# Designing a minibinder for a BON domain-containing protein

The target was a BON domain-containing protein from Alteromonadales.

Target sequence: MEKYMKTDSQLRDDVLSELRWRPNIDAAHIGVTAKDGVITLTGQVAHFTQRSAAVSAAESVLGVSAIANEIEVEILGLHKRNDSDIAAAAANALLWSFEVPHDKITVIVKQGKVTLDGSVDWQYQKNAAERSVENLMGVTGVTNAITIKPSVKWVDIKSKIEDAFKRNADIEPRRITVRTNHDAVTLSGSVASVGERTQALRATWAAPGVRSVINNLTIVP

Starting binder sequence: MKEFLEELLKEPEWTVEDIRIFMKVSVQEYGDDPKLQRILEEGKNLPLEEAEKRLRDWGKEKLKEEQ

Modelled complex:
Amino acid sequence: MEKYMKTDSQLRDDVLSELRWRPNIDAAHIGVTAKDGVITLTGQVAHFTQRSAAVSAAESVLGVSAIANEIEVEILGLHKRNDSDIAAAAANALLWSFEVPHDKITVIVKQGKVTLDGSVDWQYQKNAAERSVENLMGVTGVTNAITIKPSVKWVDIKSKIEDAFKRNADIEPRRITVRTNHDAVTLSGSVASVGERTQALRATWAAPGVRSVINNLTIVP
Amino acid sequence: MKEFLEELLKEPEWTVEDIRIFMKVSVQEYGDDPKLQRILEEGKNLPLEEAEKRLRDWGKEKLKEEQ
């Protein structure tokens, strides 16, 4: 006969055991019912990432065909925020994340649910944007609708910096050498003043994808 | 980078881009500073103007110590 056939009671118990096993889930207030391979999760968790983790845990159990997720996220009144405040906090969080091109991402908040929309060059940027907002006070859920549209690789970073220098009347680009290695930039050569150096560094740090800069510029009036 | 941060601090107002640049440079140069780490973590929940003020205050204190 079938080796892995489970009764509803066995399936329920297996799901409960998995929930209790996972260290990132507080299963104390999670209820489980099972019928014909369908798991219904009920109860409360303190954070929406625990709700997602509970679904993932239940999905991993052999014999689960479908999950009805009725877990509610119970945010304490001291941590509630209106949507306008959540939107401002989310925009700030994206600004604070170095890995995220915040100007390419739109934040939409409705009833504590944050939707991230827009496009980024790489998967890690999409992931970083989600991580930046998921733990903010008042957030009841995150929908990550960011698409990945690779533009140009590391060569594009160098070209964008060089173009930015050309657009700036305070920078003489012919005296500056830009070298890139992945997300690191090295500036070499000379500038005429502290002001020119500041403008060159500002333009370099502003370029998308730059995570470190080595400044080898000398001031030669 | 110390001189670059000093030049940015002389600017009376920062654009959003300036705030990001200051943060990036500060992490590159002083990422292990526990005061900076706290400002970055707490700043996620602050209005942008308050977050900028904390960064500026930290930068002035940090660069003064490094002189």
């Amino acid at each position: 006969m079938e080796k892995y056939m489970k009764t509803d009671s066995q399936l329920r118990d297996d799901v409960l055991s998995e929930l209790r096993w996972r260290p990132n889930i507080d299963a104390a207030h999670i209820g489980v019912t099972a019928k014909d391979g369908v798991i219904t999760l009920t109860g409360q968790v303190a954070h929406f990432t625990q709700r997602s983790a509970a679904v993932s845990a239940a999905e991993s159990v052999l014999g689960v065909s479908a999950i009805a997720n009725e877990i509610e996220v119970e945010i304490l009144g001291l941590h509630k925020r209106n949507d306008s405040d959540i939107a401002a906090a989310a925009a700030n969080a994206l600004l604070w994340s170095f890995e995220v091109p915040h100007d390419k991402i739109t934040v939409i908040v409705k009833q504590g649910k944050v939707t991230l929309d827009g496009s980024v060059d790489w998967q890690y940027q999409k992931n970083a944007a989600e991580r930046s907002v998921e733990n903010l006070m008042g957030v009841t859920g995150v929908t990550n609708a960011i698409t990945i549209k690779p533009s140009v690789k590391w060569v594009d970073i160098k070209s964008k910096i060089e173009d930015a220098f050309k657009r700036n009347a305070d920078i003489e680009p012919r005296r500056i050498t830009v070298r890139t290695n992945h997300d690191a930039v090295t500036l070499s050569g000379s500038v005429a003043s502290v002001g020119e150096r500041t403008q060159a560094l500002r333009a370099t740090w502003a370029a998308p994808g730059v995570r470190s800069v080595i400044n080898n510029l000398t001031i030669v009036p | 980078m110390k001189e670059f941060l000093e030049e940015l601090l002389k600017e009376p107002e920062w654009t959003v881009e300036d705030i990001r640049i200051f943060m990036k440079v500060s992490v590159q140069e002083y990422g292990d500073d526990p005061k900076l780490q706290r400002i970055l973590e707490e700043g996620k929940n602050l209005p942008l103007e308050e977050a900028e003020k904390r960064l500026r205050d930290w930068g002035k204190e940090k660069l003064k110590e490094e002189q």

All structures and binding outcomes here were predicted by computer, not measured.

## The binder's second helix

Trial 1 gave the binder leucine in place of Glu17, and the complex was predicted to form more readily. Both side chains packed against the target's Ala206, whose methyl group may suit a nonpolar neighbour. Contacts also shifted elsewhere: binder Leu48 gained the target's Trp96, while binder Glu11 lost its salt bridge to the target's Arg202. This variant became the incumbent, the design on which the next trial was built.

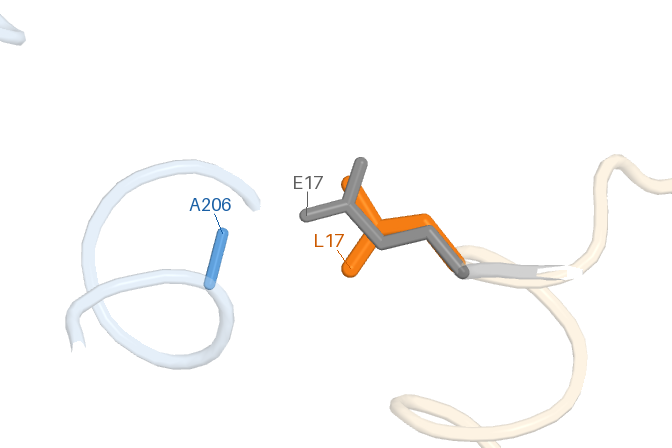
Leucine (orange) in place of Glu17 (gray), beside the target's Ala206 (blue). Here and below, any dashes link polar atoms that lie close in one sampled model; a bond that most other predictions lack is treated as absent in the text.

Trial 2 combined methionine in place of Asp18, arginine in place of Val27 and glutamate in place of Gln28, and the target was predicted to be held far more weakly. No reliable pose emerged. The original residues had respectively formed a salt bridge with the target's Arg202, packed on its Phe98, and engaged its Trp205, Ser212 and Val213. No single substitution could be blamed.

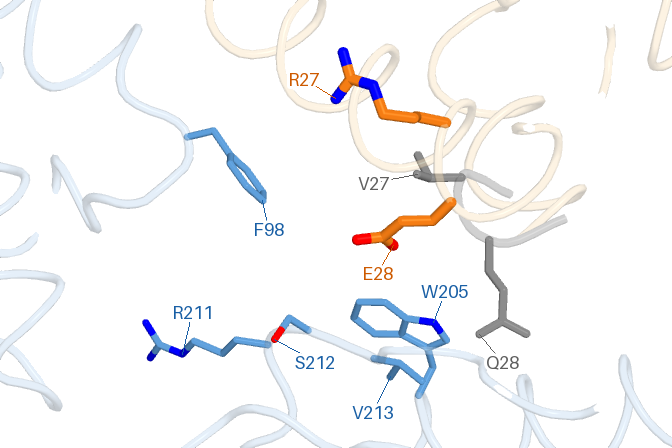
Arginine in place of Val27 and glutamate in place of Gln28, with the target's Phe98, Trp205 and Arg211 to Val213.

For trial 3, leucine in place of Val27, the predicted result was a large loss against the incumbent. Leucine still packed on the target's Phe98, and binder Leu48 slipped off the target's Leu95. The contacts hardly explained such a drop, though the longer side chain may have fitted poorly.

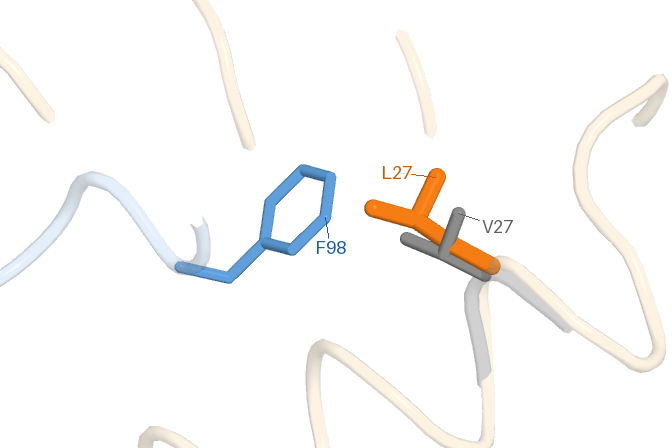
Leucine in place of Val27, beside the target's Phe98.

With glutamate in place of Arg20, in trial 4, the complex was predicted to form far less readily. Arginine had hydrogen-bonded to the target's backbone at Leu95, Ser97, Phe98 and Val100, whereas glutamate reached only the target's His102. Arginine's guanidinium group can donate hydrogen bonds to several carbonyl oxygens at once. A carboxylate cannot, which probably accounted for the loss.

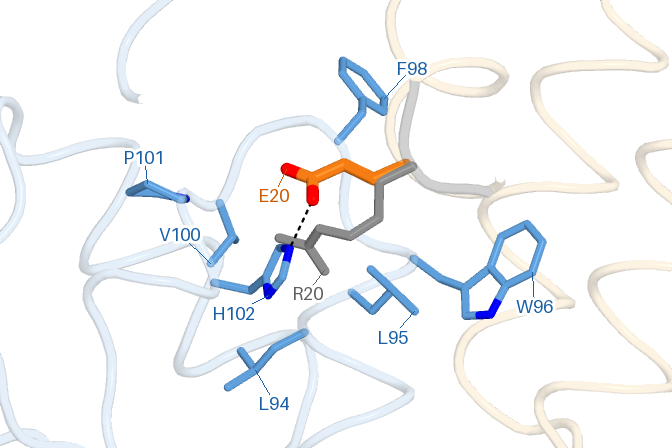
Glutamate in place of Arg20, with the target's Leu94 to Trp96, Phe98 and Val100 to His102.

Trial 5 introduced glutamine in place of Met23, and the target was predicted to be held more tightly. Methionine had packed on the target's Trp96 and Phe98. Glutamine kept the Phe98 contact and hydrogen-bonded to the Trp96 backbone, so its amide seemingly satisfied a polar group that methionine could only cover. Binder Arg20 and Lys24 also gained backbone hydrogen bonds, to the target's Leu94 and Trp205 respectively. This became the incumbent.

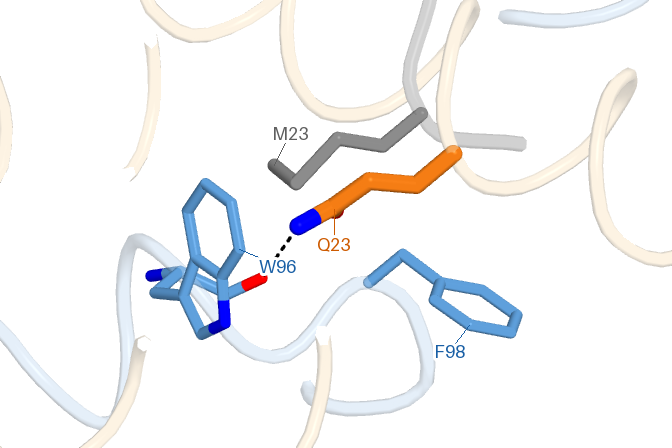
Glutamine in place of Met23, with the target's Trp96 and Phe98.

## The fourth helix and the end of the second

For trial 6, aspartate in place of Glu49, predicted binding was about level with the incumbent, which stayed. Neither residue made steady contact with the target, and the charge was unchanged.

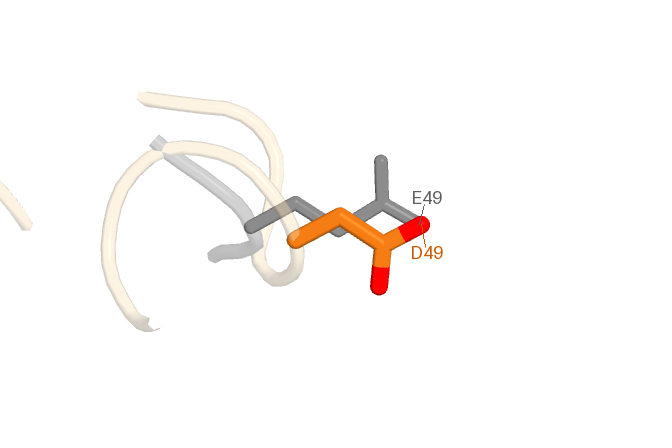
Aspartate in place of Glu49, with no target residue close enough to draw.

With histidine in place of Gln28, in trial 7, the complex was predicted to form about as readily. Histidine kept the packing on the target's Trp205 and Ser212 but lacked glutamine's hydrogen bond to its Val213 backbone, suggesting that this bond was dispensable. Gln28 was retained.

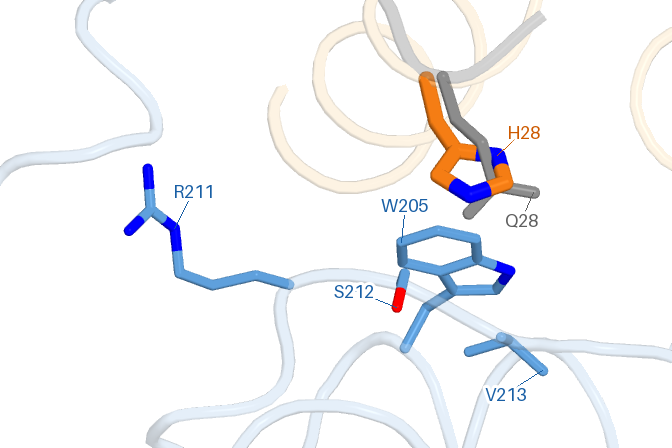
Histidine in place of Gln28, with the target's Trp205 and Arg211 to Val213.

Trial 8 put lysine in place of Arg54, and the target was predicted to be held about equally tightly. Neither positive side chain touched the target steadily. Binder Lys24 lost its hydrogen bond to the target's Trp205 backbone, at no evident cost. The incumbent stood.

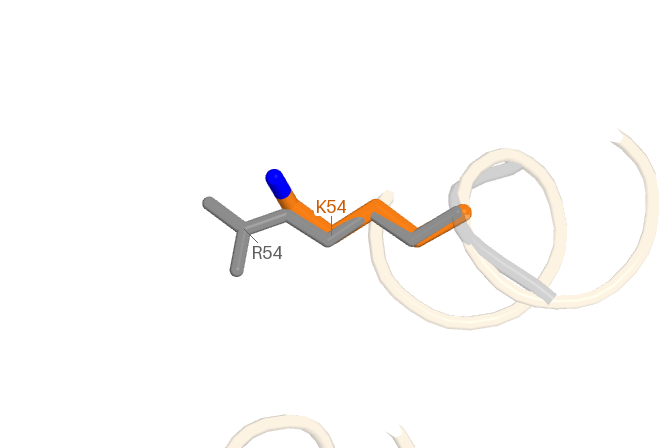
Lysine in place of Arg54, with no target residue close enough to draw.

## Around the target's Trp96 and Phe98

Trial 9 joined alanine in place of Gln23, aspartate in place of Asn45 and serine in place of Ala51, and the predicted result was a large loss. Alanine still touched the target's Phe98 but could not hydrogen-bond to its Trp96 backbone. Serine brought a polar hydroxyl to the packing against that tryptophan, while position 45 remained marginal. Binder Arg20 also lost part of its backbone network. Any of these could have contributed.

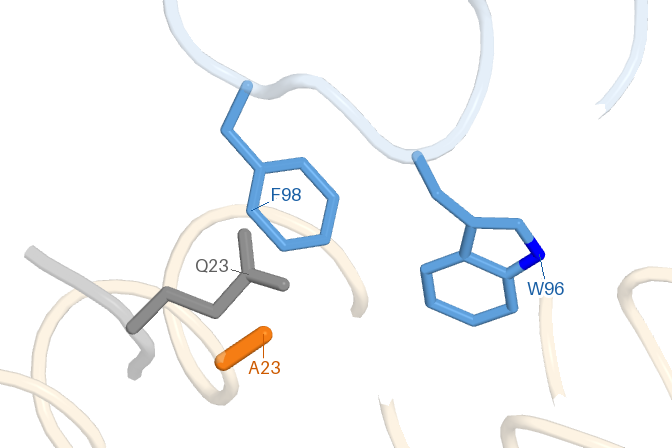
Alanine in place of Gln23, with the target's Trp96 and Phe98.

With tyrosine in place of Lys24, in trial 10, the complex was predicted to form far less readily. Both residues packed on the target's Phe98 and Trp205, but the backbone hydrogen bond moved from Trp205 to Phe98. Perhaps a slender, flexible, positive side chain suited the space between those rings better than another ring did.

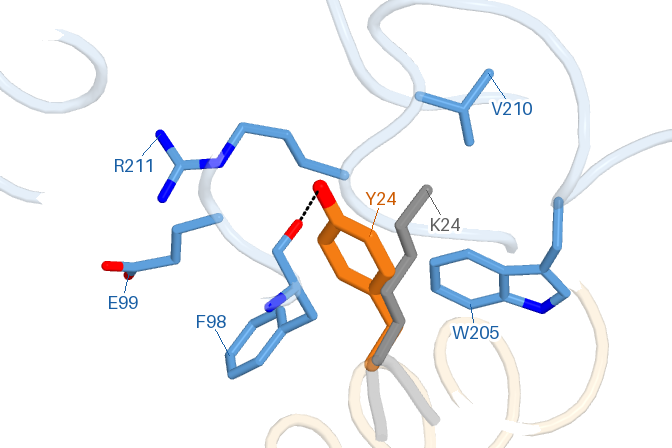
Tyrosine in place of Lys24, with the target's Phe98, Glu99, Trp205, Val210 and Arg211.

Trial 11 brought glutamine in place of Glu3, methionine in place of Lys44 and histidine in place of Asn45, and the target was predicted to be held more weakly. Glu3's salt bridge to the target's Arg197 became a neutral hydrogen bond. Methionine added the target's Trp96 to lysine's contact with its Ser132, and histidine packed on its Asn135 and Leu136, where asparagine had made only glancing contact. The extra packing apparently did not offset what was lost, possibly the charges.

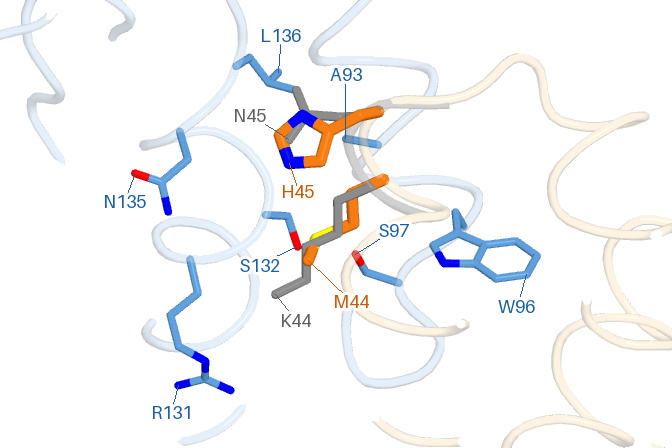
Methionine in place of Lys44 and histidine in place of Asn45, near the target's Trp96, Ser132, Asn135 and Leu136.

For trial 12, lysine in place of Arg20, serine in place of Gly43 and valine in place of Leu55, the predicted result was a large loss. Lysine kept hydrogen bonds to the target's Leu95 and Val100 backbone and reached its His102, but lost those to its Leu94, Ser97 and Phe98. Serine only grazed the target, and valine still packed on the target's Trp96. Positive charge alone may not replace arginine's broad donor group, though the trial did not isolate that change.

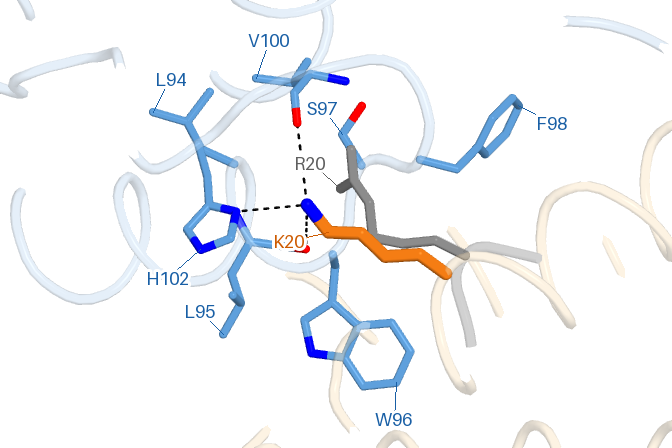
Lysine in place of Arg20, with the target's Leu94 to Phe98, Val100 and His102.

## The binder's N-terminal region and the interface rim

Trial 13 used serine in place of Met1, leucine in place of Phe4 and glutamate in place of Arg20, and the complex was predicted to form far less readily. Serine gave up most of methionine's packing on the target's Leu201, Trp205 and Val213, and leucine missed its Thr198. Glutamate again abandoned the backbone network for the target's His102. That substitution had been very costly alone, so the other two could not be judged.

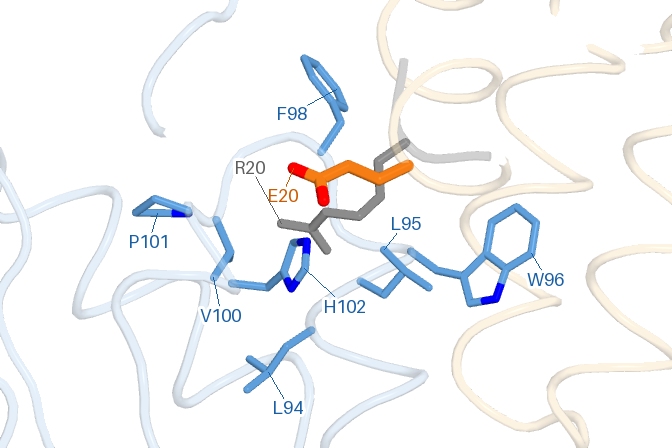
Glutamate in place of Arg20, with the target's Leu94 to Trp96, Phe98 and Val100 to His102.

With glutamate in place of Leu17, aspartate in place of Glu49 and lysine in place of Arg54, in trial 14, the target was predicted to be held more tightly. The restored glutamate only brushed the target's Ala206, and the other two, each neutral alone, still made no steady contact. The contacts did not explain this gain. Since both directions of exchange at position 17 had accompanied improvements, no general preference for leucine could be inferred. All three substitutions entered the incumbent.

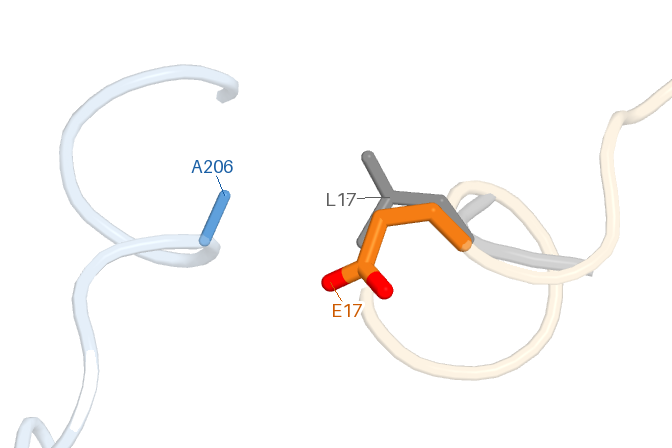
Glutamate in place of Leu17, beside the target's Ala206.

For trial 15, phenylalanine in place of Met1, tyrosine in place of Phe4 and aspartate in place of Gly43, the predicted result was a large loss, with no dependable pose. Met1 and Phe4 had covered the target's patch around Leu201 and Trp205, and Gly43 had lain at the edge of its Trp96. Added bulk or the new charge might have disrupted either site.

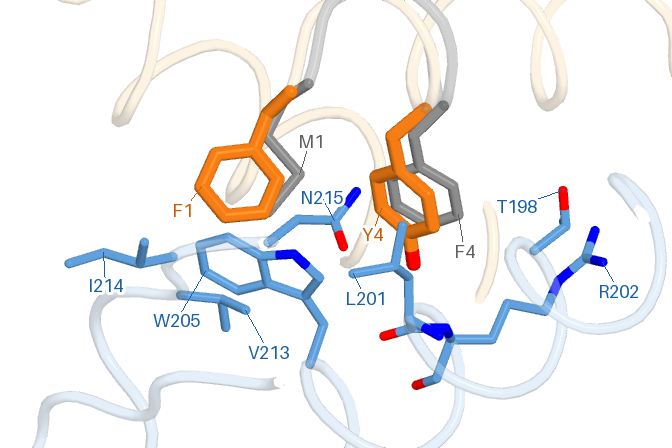
Phenylalanine in place of Met1 and tyrosine in place of Phe4, laid onto the earlier pose near the target's Thr198, Leu201, Arg202, Trp205 and Val213.

With leucine in place of Glu7, in trial 16, the complex was predicted to form far less readily. Glutamate had packed on the target's Val194, but leucine found no steady partner. Binder Met1 also lost the target's Leu201, Trp205 and Val213, suggesting that the N-terminal segment had shifted away.

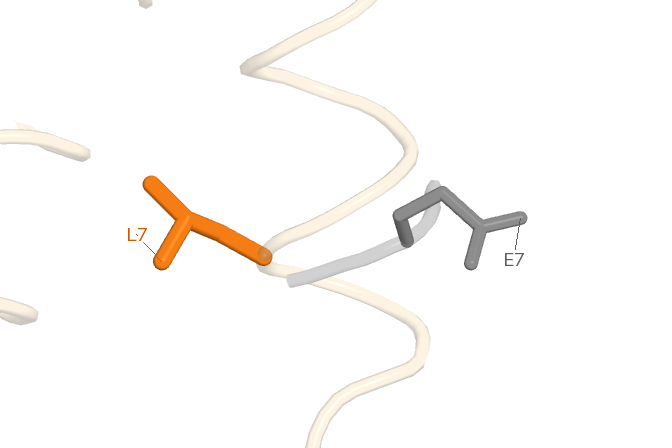
Leucine in place of Glu7, with the old binder laid onto the new pose and no target residue close enough to draw.

Trial 17 put alanine in place of Lys44, and the target was predicted to be held more weakly. Lysine had packed on the target's Ser132, which alanine only grazed. Lost reach may have mattered, or lost charge, since the earlier methionine variant kept this contact yet also fell behind.

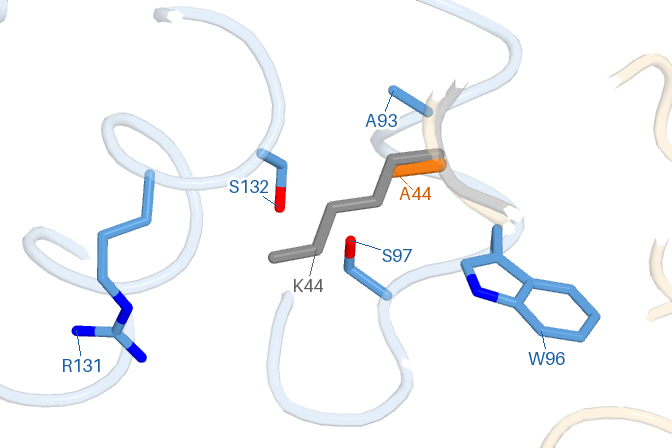
Alanine in place of Lys44, with the target's Ala93, Trp96, Ser97, Arg131 and Ser132.

Trial 18 combined tyrosine in place of Glu7, isoleucine in place of Val16 and glutamine in place of Glu41, and predicted binding roughly matched the incumbent, which stayed. Tyrosine kept the target's Val194 and added its Thr198, isoleucine preserved packing on its Leu95, and glutamine lost a faint contact with its Asn135. Position 7 therefore seemed to need a side chain that maintained contact, but not necessarily a charge.

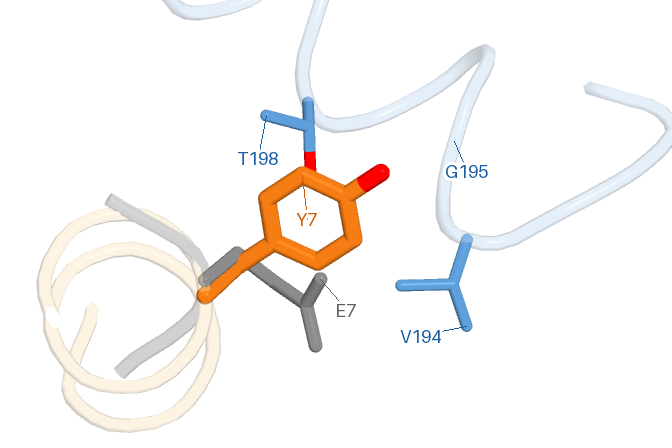
Tyrosine in place of Glu7, with the target's Val194, Gly195 and Thr198.

## The interface as a whole

The best design came from trial 14. It differed from the start by glutamine in place of Met23, aspartate in place of Glu49 and lysine in place of Arg54, and was predicted to bind far better, with a confidently modelled interface.

Final binder sequence: MKEFLEELLKEPEWTVEDIRIFQKVSVQEYGDDPKLQRILEEGKNLPLDEAEKKLRDWGKEKLKEEQ

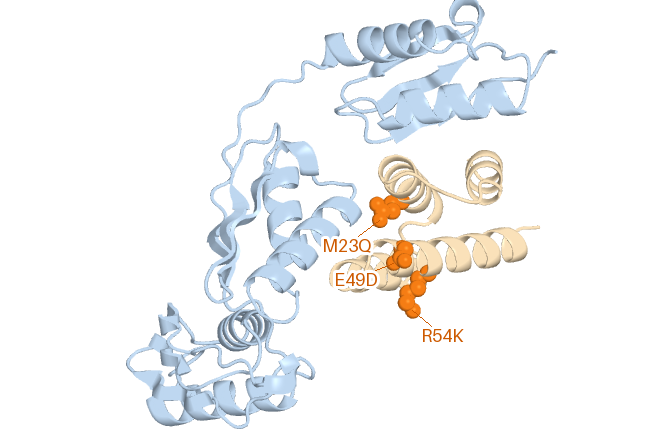
The final complex, with the target pale blue, the binder pale orange and side chains differing from the start as orange spheres.

The predictions favored hydrogen-bond donors facing the target's backbone from Leu94 to Val100, supplied by binder Arg20 and Gln23. Beside the target's Phe98 they favored compact Val27, and flexible Lys24 to span Phe98 and Trp205. On the rim they preferred binder Lys44, and either glutamate or tyrosine at position 7.

Other features persisted without being tested singly. Nonpolar binder residues Met1, Phe4, Ile21 and Val25 covered the target's Trp205 region, and Ile19, Leu48, Ala51 and Leu55 surrounded its Trp96. Acidic binder residues Glu11 and Asp18 paired with the target's Arg202.

The predictions argued against glutamate at binder position 20, tyrosine at 24, leucine at 7 or 27, and alanine at 44. They tolerated histidine at 28 and conservative substitutions at 49 and 54, away from the target.